Student: What are the two sequences?

Tutor: The target is a secretion activator protein from Desulfobulbus, possibly just one domain of it: MSFARAFAATLQHEGGYSNNPKDKGGETYMGIARNKHPLWEGWPIIDACLHAGHALSLAPGLTDLVREFYRTEFWQPLSCDHIDVVSPEVAEELFEASVNCGPGNGTKFLQRALNALNARERFYPDLVVDGIMGPKTLQAVTMCLRKRSPRLLVRCQNGEQYLHYKAWSQHEDFPGVFGRT

The starting design is a 63-residue minibinder: MSDEEEDEEFAEIMAKMAEKRGMDFDEETEKILRKLFRKYFDDDDFEKFIRRFRREIRERKRR

Co-folded model of the target and the binder:
Amino acid sequence: MSFARAFAATLQHEGGYSNNPKDKGGETYMGIARNKHPLWEGWPIIDACLHAGHALSLAPGLTDLVREFYRTEFWQPLSCDHIDVVSPEVAEELFEASVNCGPGNGTKFLQRALNALNARERFYPDLVVDGIMGPKTLQAVTMCLRKRSPRLLVRCQNGEQYLHYKAWSQHEDFPGVFGRT
Amino acid sequence: MSDEEEDEEFAEIMAKMAEKRGMDFDEETEKILRKLFRKYFDDDDFEKFIRRFRREIRERKRR
Repeated sequence: MSFARAFAATLQHEGGYSNNPKDKGGETYMGIARNKHPLWEGWPIIDACLHAGHALSLAPGLTDLVREFYRTEFWQPLSCDHIDVVSPEVAEELFEASVNCGPGNGTKFLQRALNALNARERFYPDLVVDGIMGPKTLQAVTMCLRKRSPRLLVRCQNGEQYLHYKAWSQHEDFPGVFGRT
Repeated sequence: MSDEEEDEEFAEIMAKMAEKRGMDFDEETEKILRKLFRKYFDDDDFEKFIRRFRREIRERKRR
């Protein structure tokens, strides 16, 4: 239920199919890059549709495969099901940030937000900001939300995401981080 | 805690995060924050937040 809402919100503005030779990301569908995921089960369906001149939006089962890709590559490894029990809003924000910036960065935003909210370790110890979703990070979410609202935690996650984008804009190597999964 | 009190605490936390990174508030900052936070703040609440955040950044520079 929360995954369906997070998926829809995160992917609502995806442009669908793109295969611009000038784009280093290469062939993509709904944010899924063929160069990164060449064995994804959607590609044979896409290939067949493009060969036949059929609309990808009408391809049977393709949307379900996109949804399962994001569930298995993002929602599940990020432990969003566990976080969802405590706060759907935190799980949805973690998912969205991770799709936009990568799972490691999305997890780091959460870990930094939790460290900012622990009242100088009075509520729980500082997390190692390693970008790995594990038992200590999950426990910190629970402990944080005993003291703080989900609203405040989500805003701090967004704040960390903003600081990530600003750091990238100040580095000439990667002026924009908005992009594909 | 009221939403207003939380928004003020968030502005202070955000300013502290930015200070640790040596970051200043500028026009690009406001554009990015508005894009990121538009689904969490209505326009009036965002303007209150951004005014407090700007003030916190300015005051932390003076210390």

Student: Where do they meet?

Tutor: Mostly along the target's helical stretch from R151 to A167. The binder's first helix runs from target R148 and R151, past C156 and G159, to E160 and L163. A binder loop passes target K166, and the second helix covers Y162 and N158 and reaches E93 and E96. All structures here are computed, and each swap's effect is deduced from how a structure predictor scores the interface, with nothing measured.

Student: What happens with I32L, in the binder's second helix?

Tutor: It is predicted to be neutral, so the starting design stays. Isoleucine and leucine both rest against target Y162, though binder L36 loses touch with target Q161. The two side chains are equally large and similarly greasy, and the ring seems to accept either.

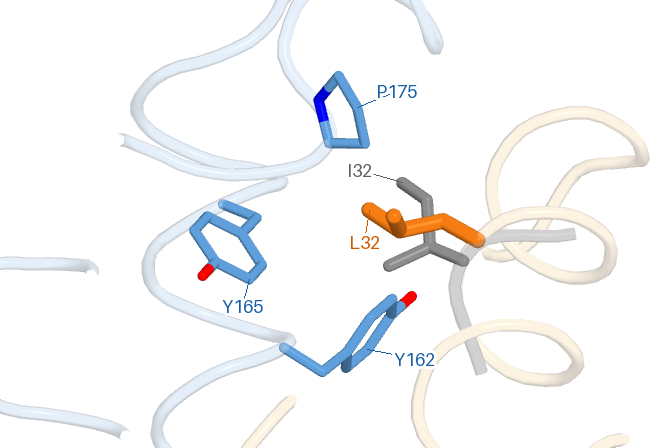
I32L beside target Y162, Y165 and P175, with the old side chain gray, the new one orange and target residues blue. Only one of the repeated predictions is pictured each time, with dashes for its possible hydrogen bonds; the text goes by what most predictions agree on, which may be fewer bonds.

Student: And M14Y, in the first helix?

Tutor: The score is about level, and the swap is not kept. Methionine lies against target G159 and Y162. Tyrosine lies against G159 and L163 and hydrogen-bonds to the G159 backbone. Elsewhere, binder M17 and L36 gain contacts while D3 and I13 lose some, so the changes may simply cancel.

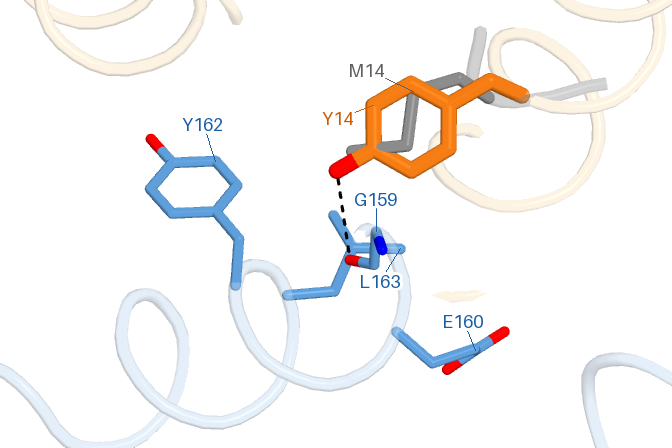
M14Y with target G159, E160, Y162 and L163.

Student: What about M17R, one turn along?

Tutor: That is predicted to improve binding, and it becomes the best design so far. Methionine merely touches target E160 and L163. Arginine keeps the L163 contact and forms a salt bridge with E160, which plausibly outweighs having the target's positive R112 nearby. The backbones of binder D24 and L36 also gain hydrogen bonds, to target K166 and N158.

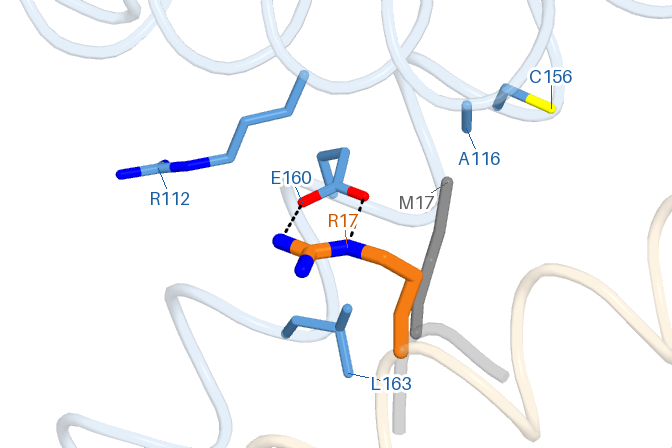
M17R with target R112, A116, C156, E160 and L163.

Student: How does T29A fare, in the second helix?

Tutor: It is superior by the score and is carried forward. Threonine hydrogen-bonds to target Y162 and K166, whereas alanine just nestles against both. A few other contacts go too, including the salt bridge from binder R21 to target E160, so the contacts alone don't explain the gain. Perhaps a small side chain fits better here, and alanine also favors a helix more than threonine does.

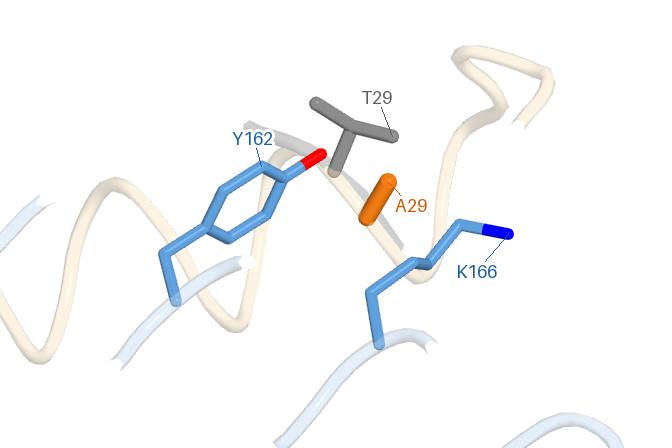
T29A with target Y162 and K166.

Student: What does K39I do, farther along that helix?

Tutor: It is expected to reduce affinity sharply, and is dropped. In the best design so far, the lysine forms salt bridges with target E93 and E96. With isoleucine, the binder can't be placed reliably, so there are no new contacts to read. The likely cause is that a short hydrocarbon side chain offers nothing to two acids.

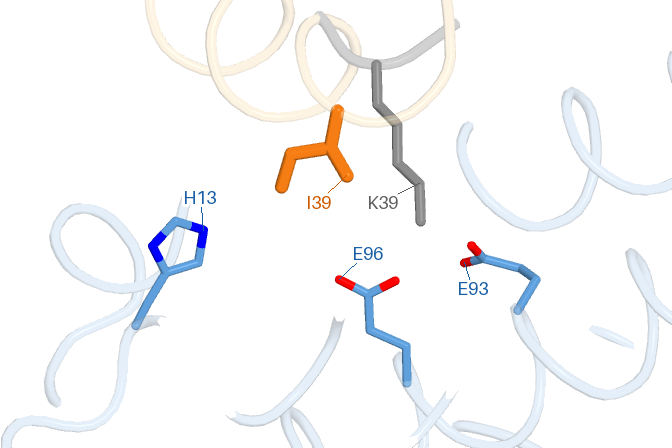
K39I with target H13, E93 and E96.

Student: What comes of F37W/Y40R, both in the second helix?

Tutor: The pair is far inferior by the score, and neither swap is kept. Tryptophan retains the phenylalanine's contacts with target N158 and G159 and adds Y162. The tyrosine at 40 lies against target V154 and N158 and hydrogen-bonds to E93 and, through the backbone, R155. Arginine trades all that for salt bridges with E93 and E96, while binder K39 loses its bridge to E93. Lost aromatic packing, competition for the acids or tryptophan's bulk could each be responsible, and this round can't separate them.

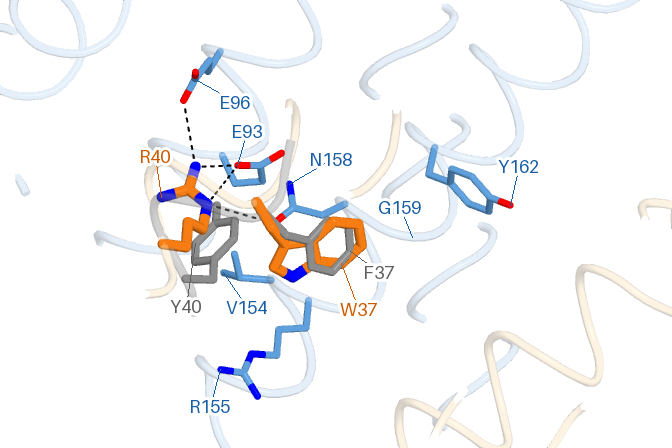
F37W/Y40R with target E93, E96, V154, R155, N158, G159 and Y162.

Student: And F41Y, in the loop after that helix?

Tutor: This swap is predicted to be beneficial, and joins the best design so far. By now the phenylalanine only grazes target R155. Tyrosine lies against it and makes a hydrogen bond, probably because the added hydroxyl gives the arginine a polar partner. Binder Y40 also settles against R155, and F10 regains a contact with target G159.

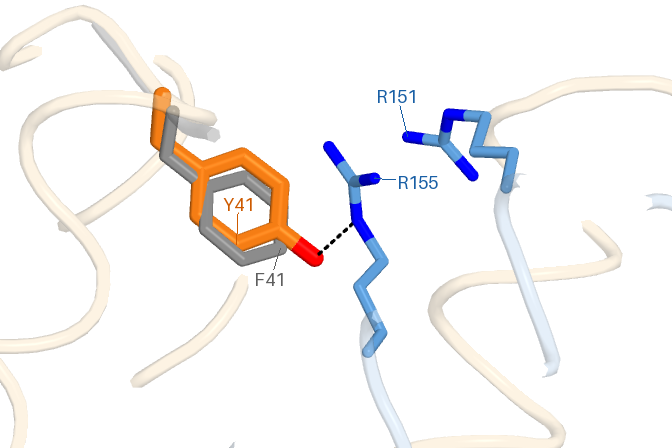
F41Y with target R151 and R155.

Student: What about F10M/L36Y, one swap in each helix?

Tutor: Together they are predicted to impair binding severely, so both are discarded. Binder F10 covers target R155, C156 and G159, and L36 fits against Q161, Y162 and Y165. The variant has no trustworthy docked structure. Methionine gives up a broad, flat ring, and tyrosine may be too large for the leucine's place, but either could be the cause.

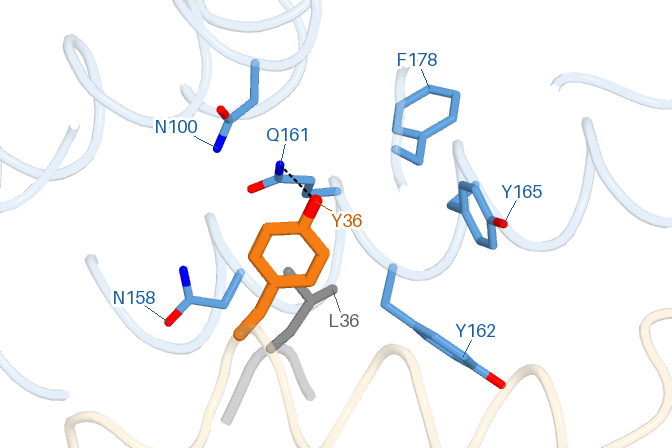
The L36Y swap with target N100, N158, Q161, Y162, Y165 and F178.

Student: How about L33R/L36R, in the second helix?

Tutor: The prediction is strongly deleterious, and the leucines stay. Both touch target Y162, with L36 also reaching Q161 and Y165. With two arginines, no dependable binding position emerges. I would infer that this largely aromatic patch resists having charges buried against it, though neither swap is tested alone.

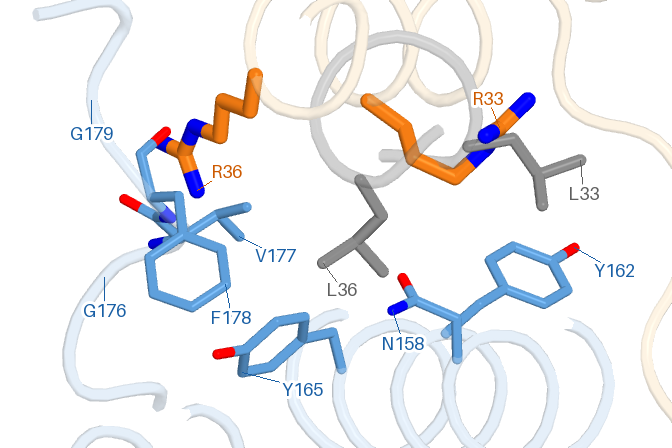
L33R/L36R, laid onto the earlier design's pose, with target N158, Y162, Y165, G176, V177, F178 and G179.

Student: What does D26E do, in the loop between the helices?

Tutor: A large drop in affinity is expected, and aspartate is retained. It forms a salt bridge with target K166, while the glutamate variant yields no convincing complex. The charge is unchanged, so the contacts don't explain this. The extra length may disturb the bridge, or the loop may need aspartate to hold its shape.

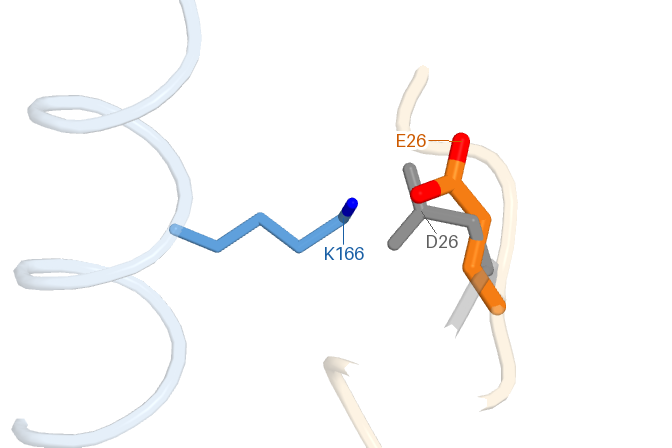
D26E with target K166.

Student: And E6L/M14L, both in the first helix?

Tutor: The pair is expected to enhance affinity greatly, and becomes the best design so far. Glutamate at 6 hydrogen-bonds to target S149 and forms a salt bridge with R151. Leucine instead lies against R151, L152 and R155. At 14, leucine keeps the methionine's contacts with target G159 and Y162 and adds L163. Binder M1, E9 and F25 gain contacts as well, while D3 and D7 lose some with target R151.

Student: Why would leucine suit a spot beside arginines?

Tutor: An arginine has a hydrocarbon stalk beneath its charged tip. Two such stalks and target L152 can make a greasy patch, and covering it may be worth more than an exposed salt bridge. Still, the swaps come together, so neither can take the credit alone.

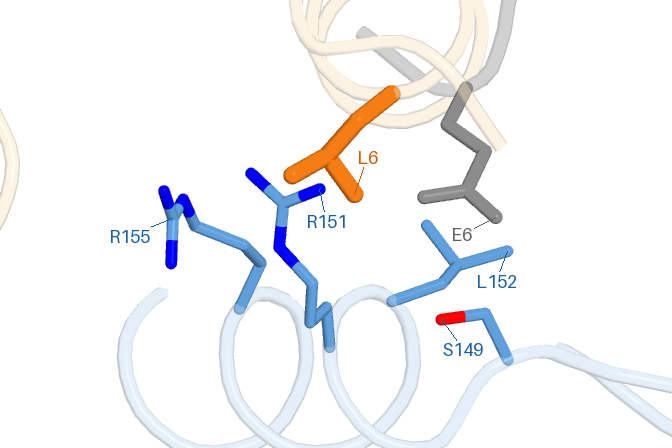
The E6L swap with target S149, R151, L152 and R155.

Student: What happens with M23K/F37V?

Tutor: That combination is predicted to be highly deleterious and is not adopted. From the connecting loop, binder M23 rests on target L163, K166 and A167, while F37 in the second helix now lies against R155 and N158. The variant's placement is too uncertain to interpret. Lysine would bring a positive charge near K166, and valine would fill much less space than the ring, so either or both may matter.

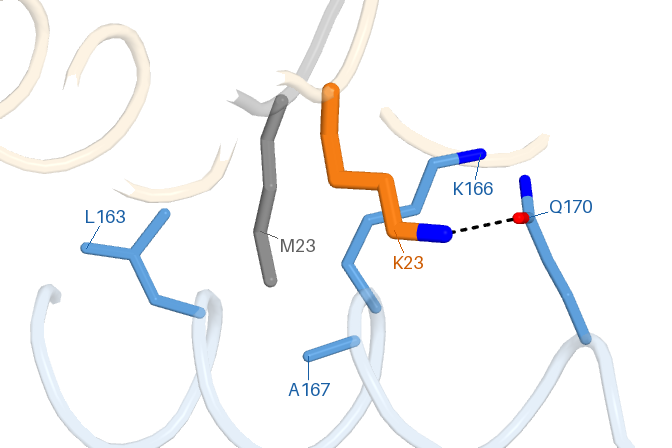
The M23K swap with target L163, K166, A167 and Q170.

Student: What about A29V, back in the second helix?

Tutor: By the score it is much inferior, so alanine stays. Valine touches the same target residues, Y162 and K166. However, binder F25 loses target Y162, M1 loses S149, and I32 exchanges Y165 for F178, suggesting that the binder shifts. Threonine and valine both branch close to the backbone, and both do worse than alanine, so I infer that this spot favors a small, unbranched side chain.

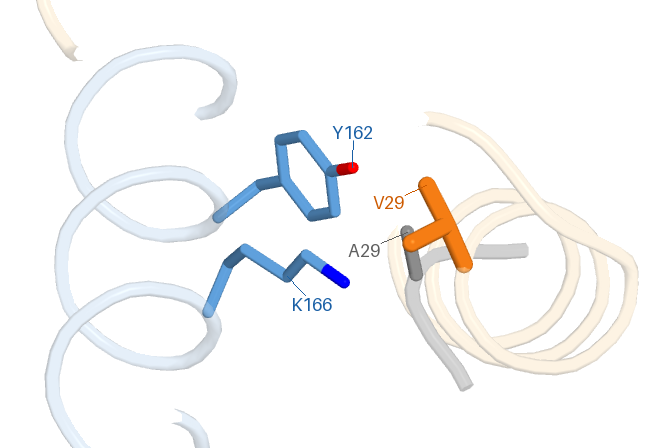
A29V with target Y162 and K166.

Student: And its neighbor, with E28Y?

Tutor: Binding is predicted to be badly impaired, and the swap is rejected. The glutamate only brushes target S169, and the tyrosine variant has no reliable arrangement on the target. So faint a contact doesn't explain the loss. An acid near the start of a helix often stabilizes it, which is one possibility.

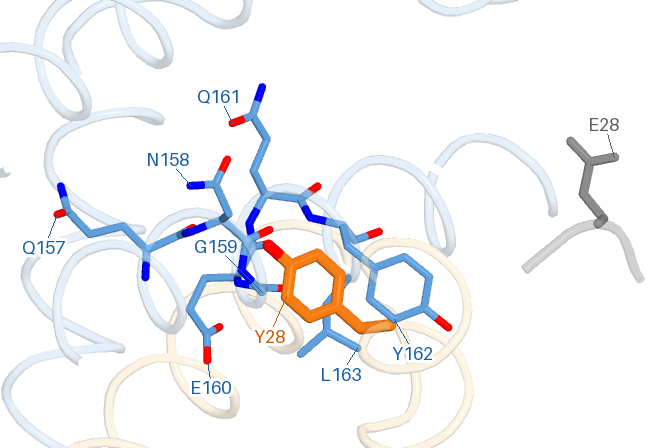
E28Y, laid onto the earlier design's pose, with target residues Q157 through L163.

Student: How does I13V do, in the first helix?

Tutor: It is predicted to be roughly neutral, and isoleucine remains. Isoleucine touches target L152 and C156, while the shorter valine reaches only C156, and binder R17 picks up target A116. This position seems able to spare a carbon.

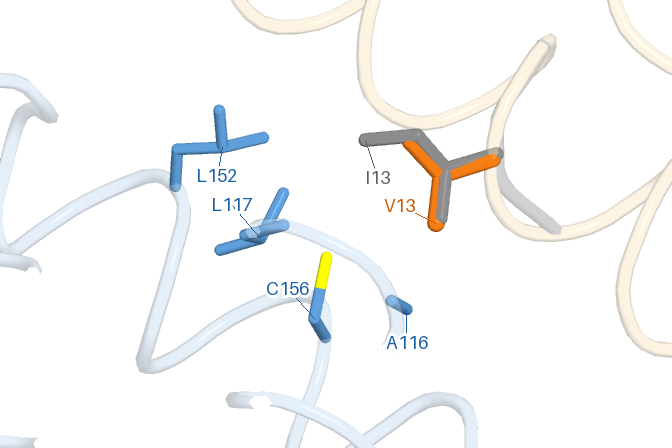
I13V with target A116, L117, L152 and C156.

Student: Which design comes out best overall?

Tutor: The one carrying E6L/M14L/M17R/T29A/F41Y, which is far superior to the start by the score and has a confidently predicted interface: MSDEELDEEFAEILAKRAEKRGMDFDEEAEKILRKLFRKYYDDDDFEKFIRRFRREIRERKRR

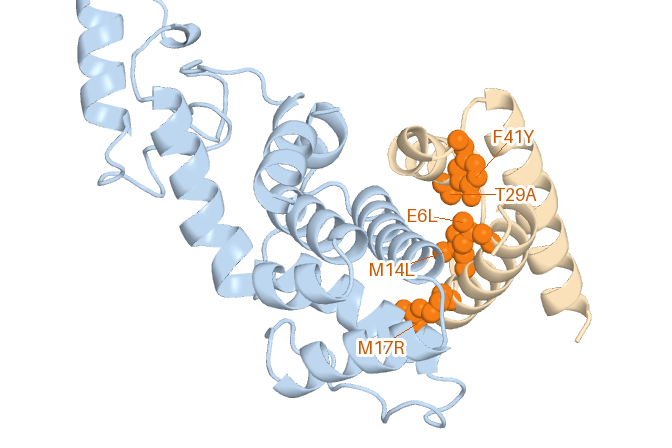
The whole final complex, with the target pale blue, the binder pale orange and the side chains that differ from the start as orange spheres.

Student: So what does this target want from a binder?

Tutor: The predictions favor a hydrophobic strip along the target helix from L152 to L163. Binder L6, F10, I13 and L14 supply one side, with the two leucines supported only as a pair. Binder A29, I32, L33 and L36 surround target Y162, and position 29 does best small. There is some latitude for leucine at 32 or valine at 13.

Around that core, they favor well-matched polar partners: arginine at 17 for target E160, aspartate at 26 for K166, lysine at 39 for E93 and E96, and tyrosine at 41 for R155.

They disfavor branching at 29, isoleucine at 39, glutamate at 26 and tyrosine at 28. Binder F10, M23, L33, L36, F37 and Y40 also look worth keeping, since every variant replacing them fares far worse, although each of those variants changes two residues at once.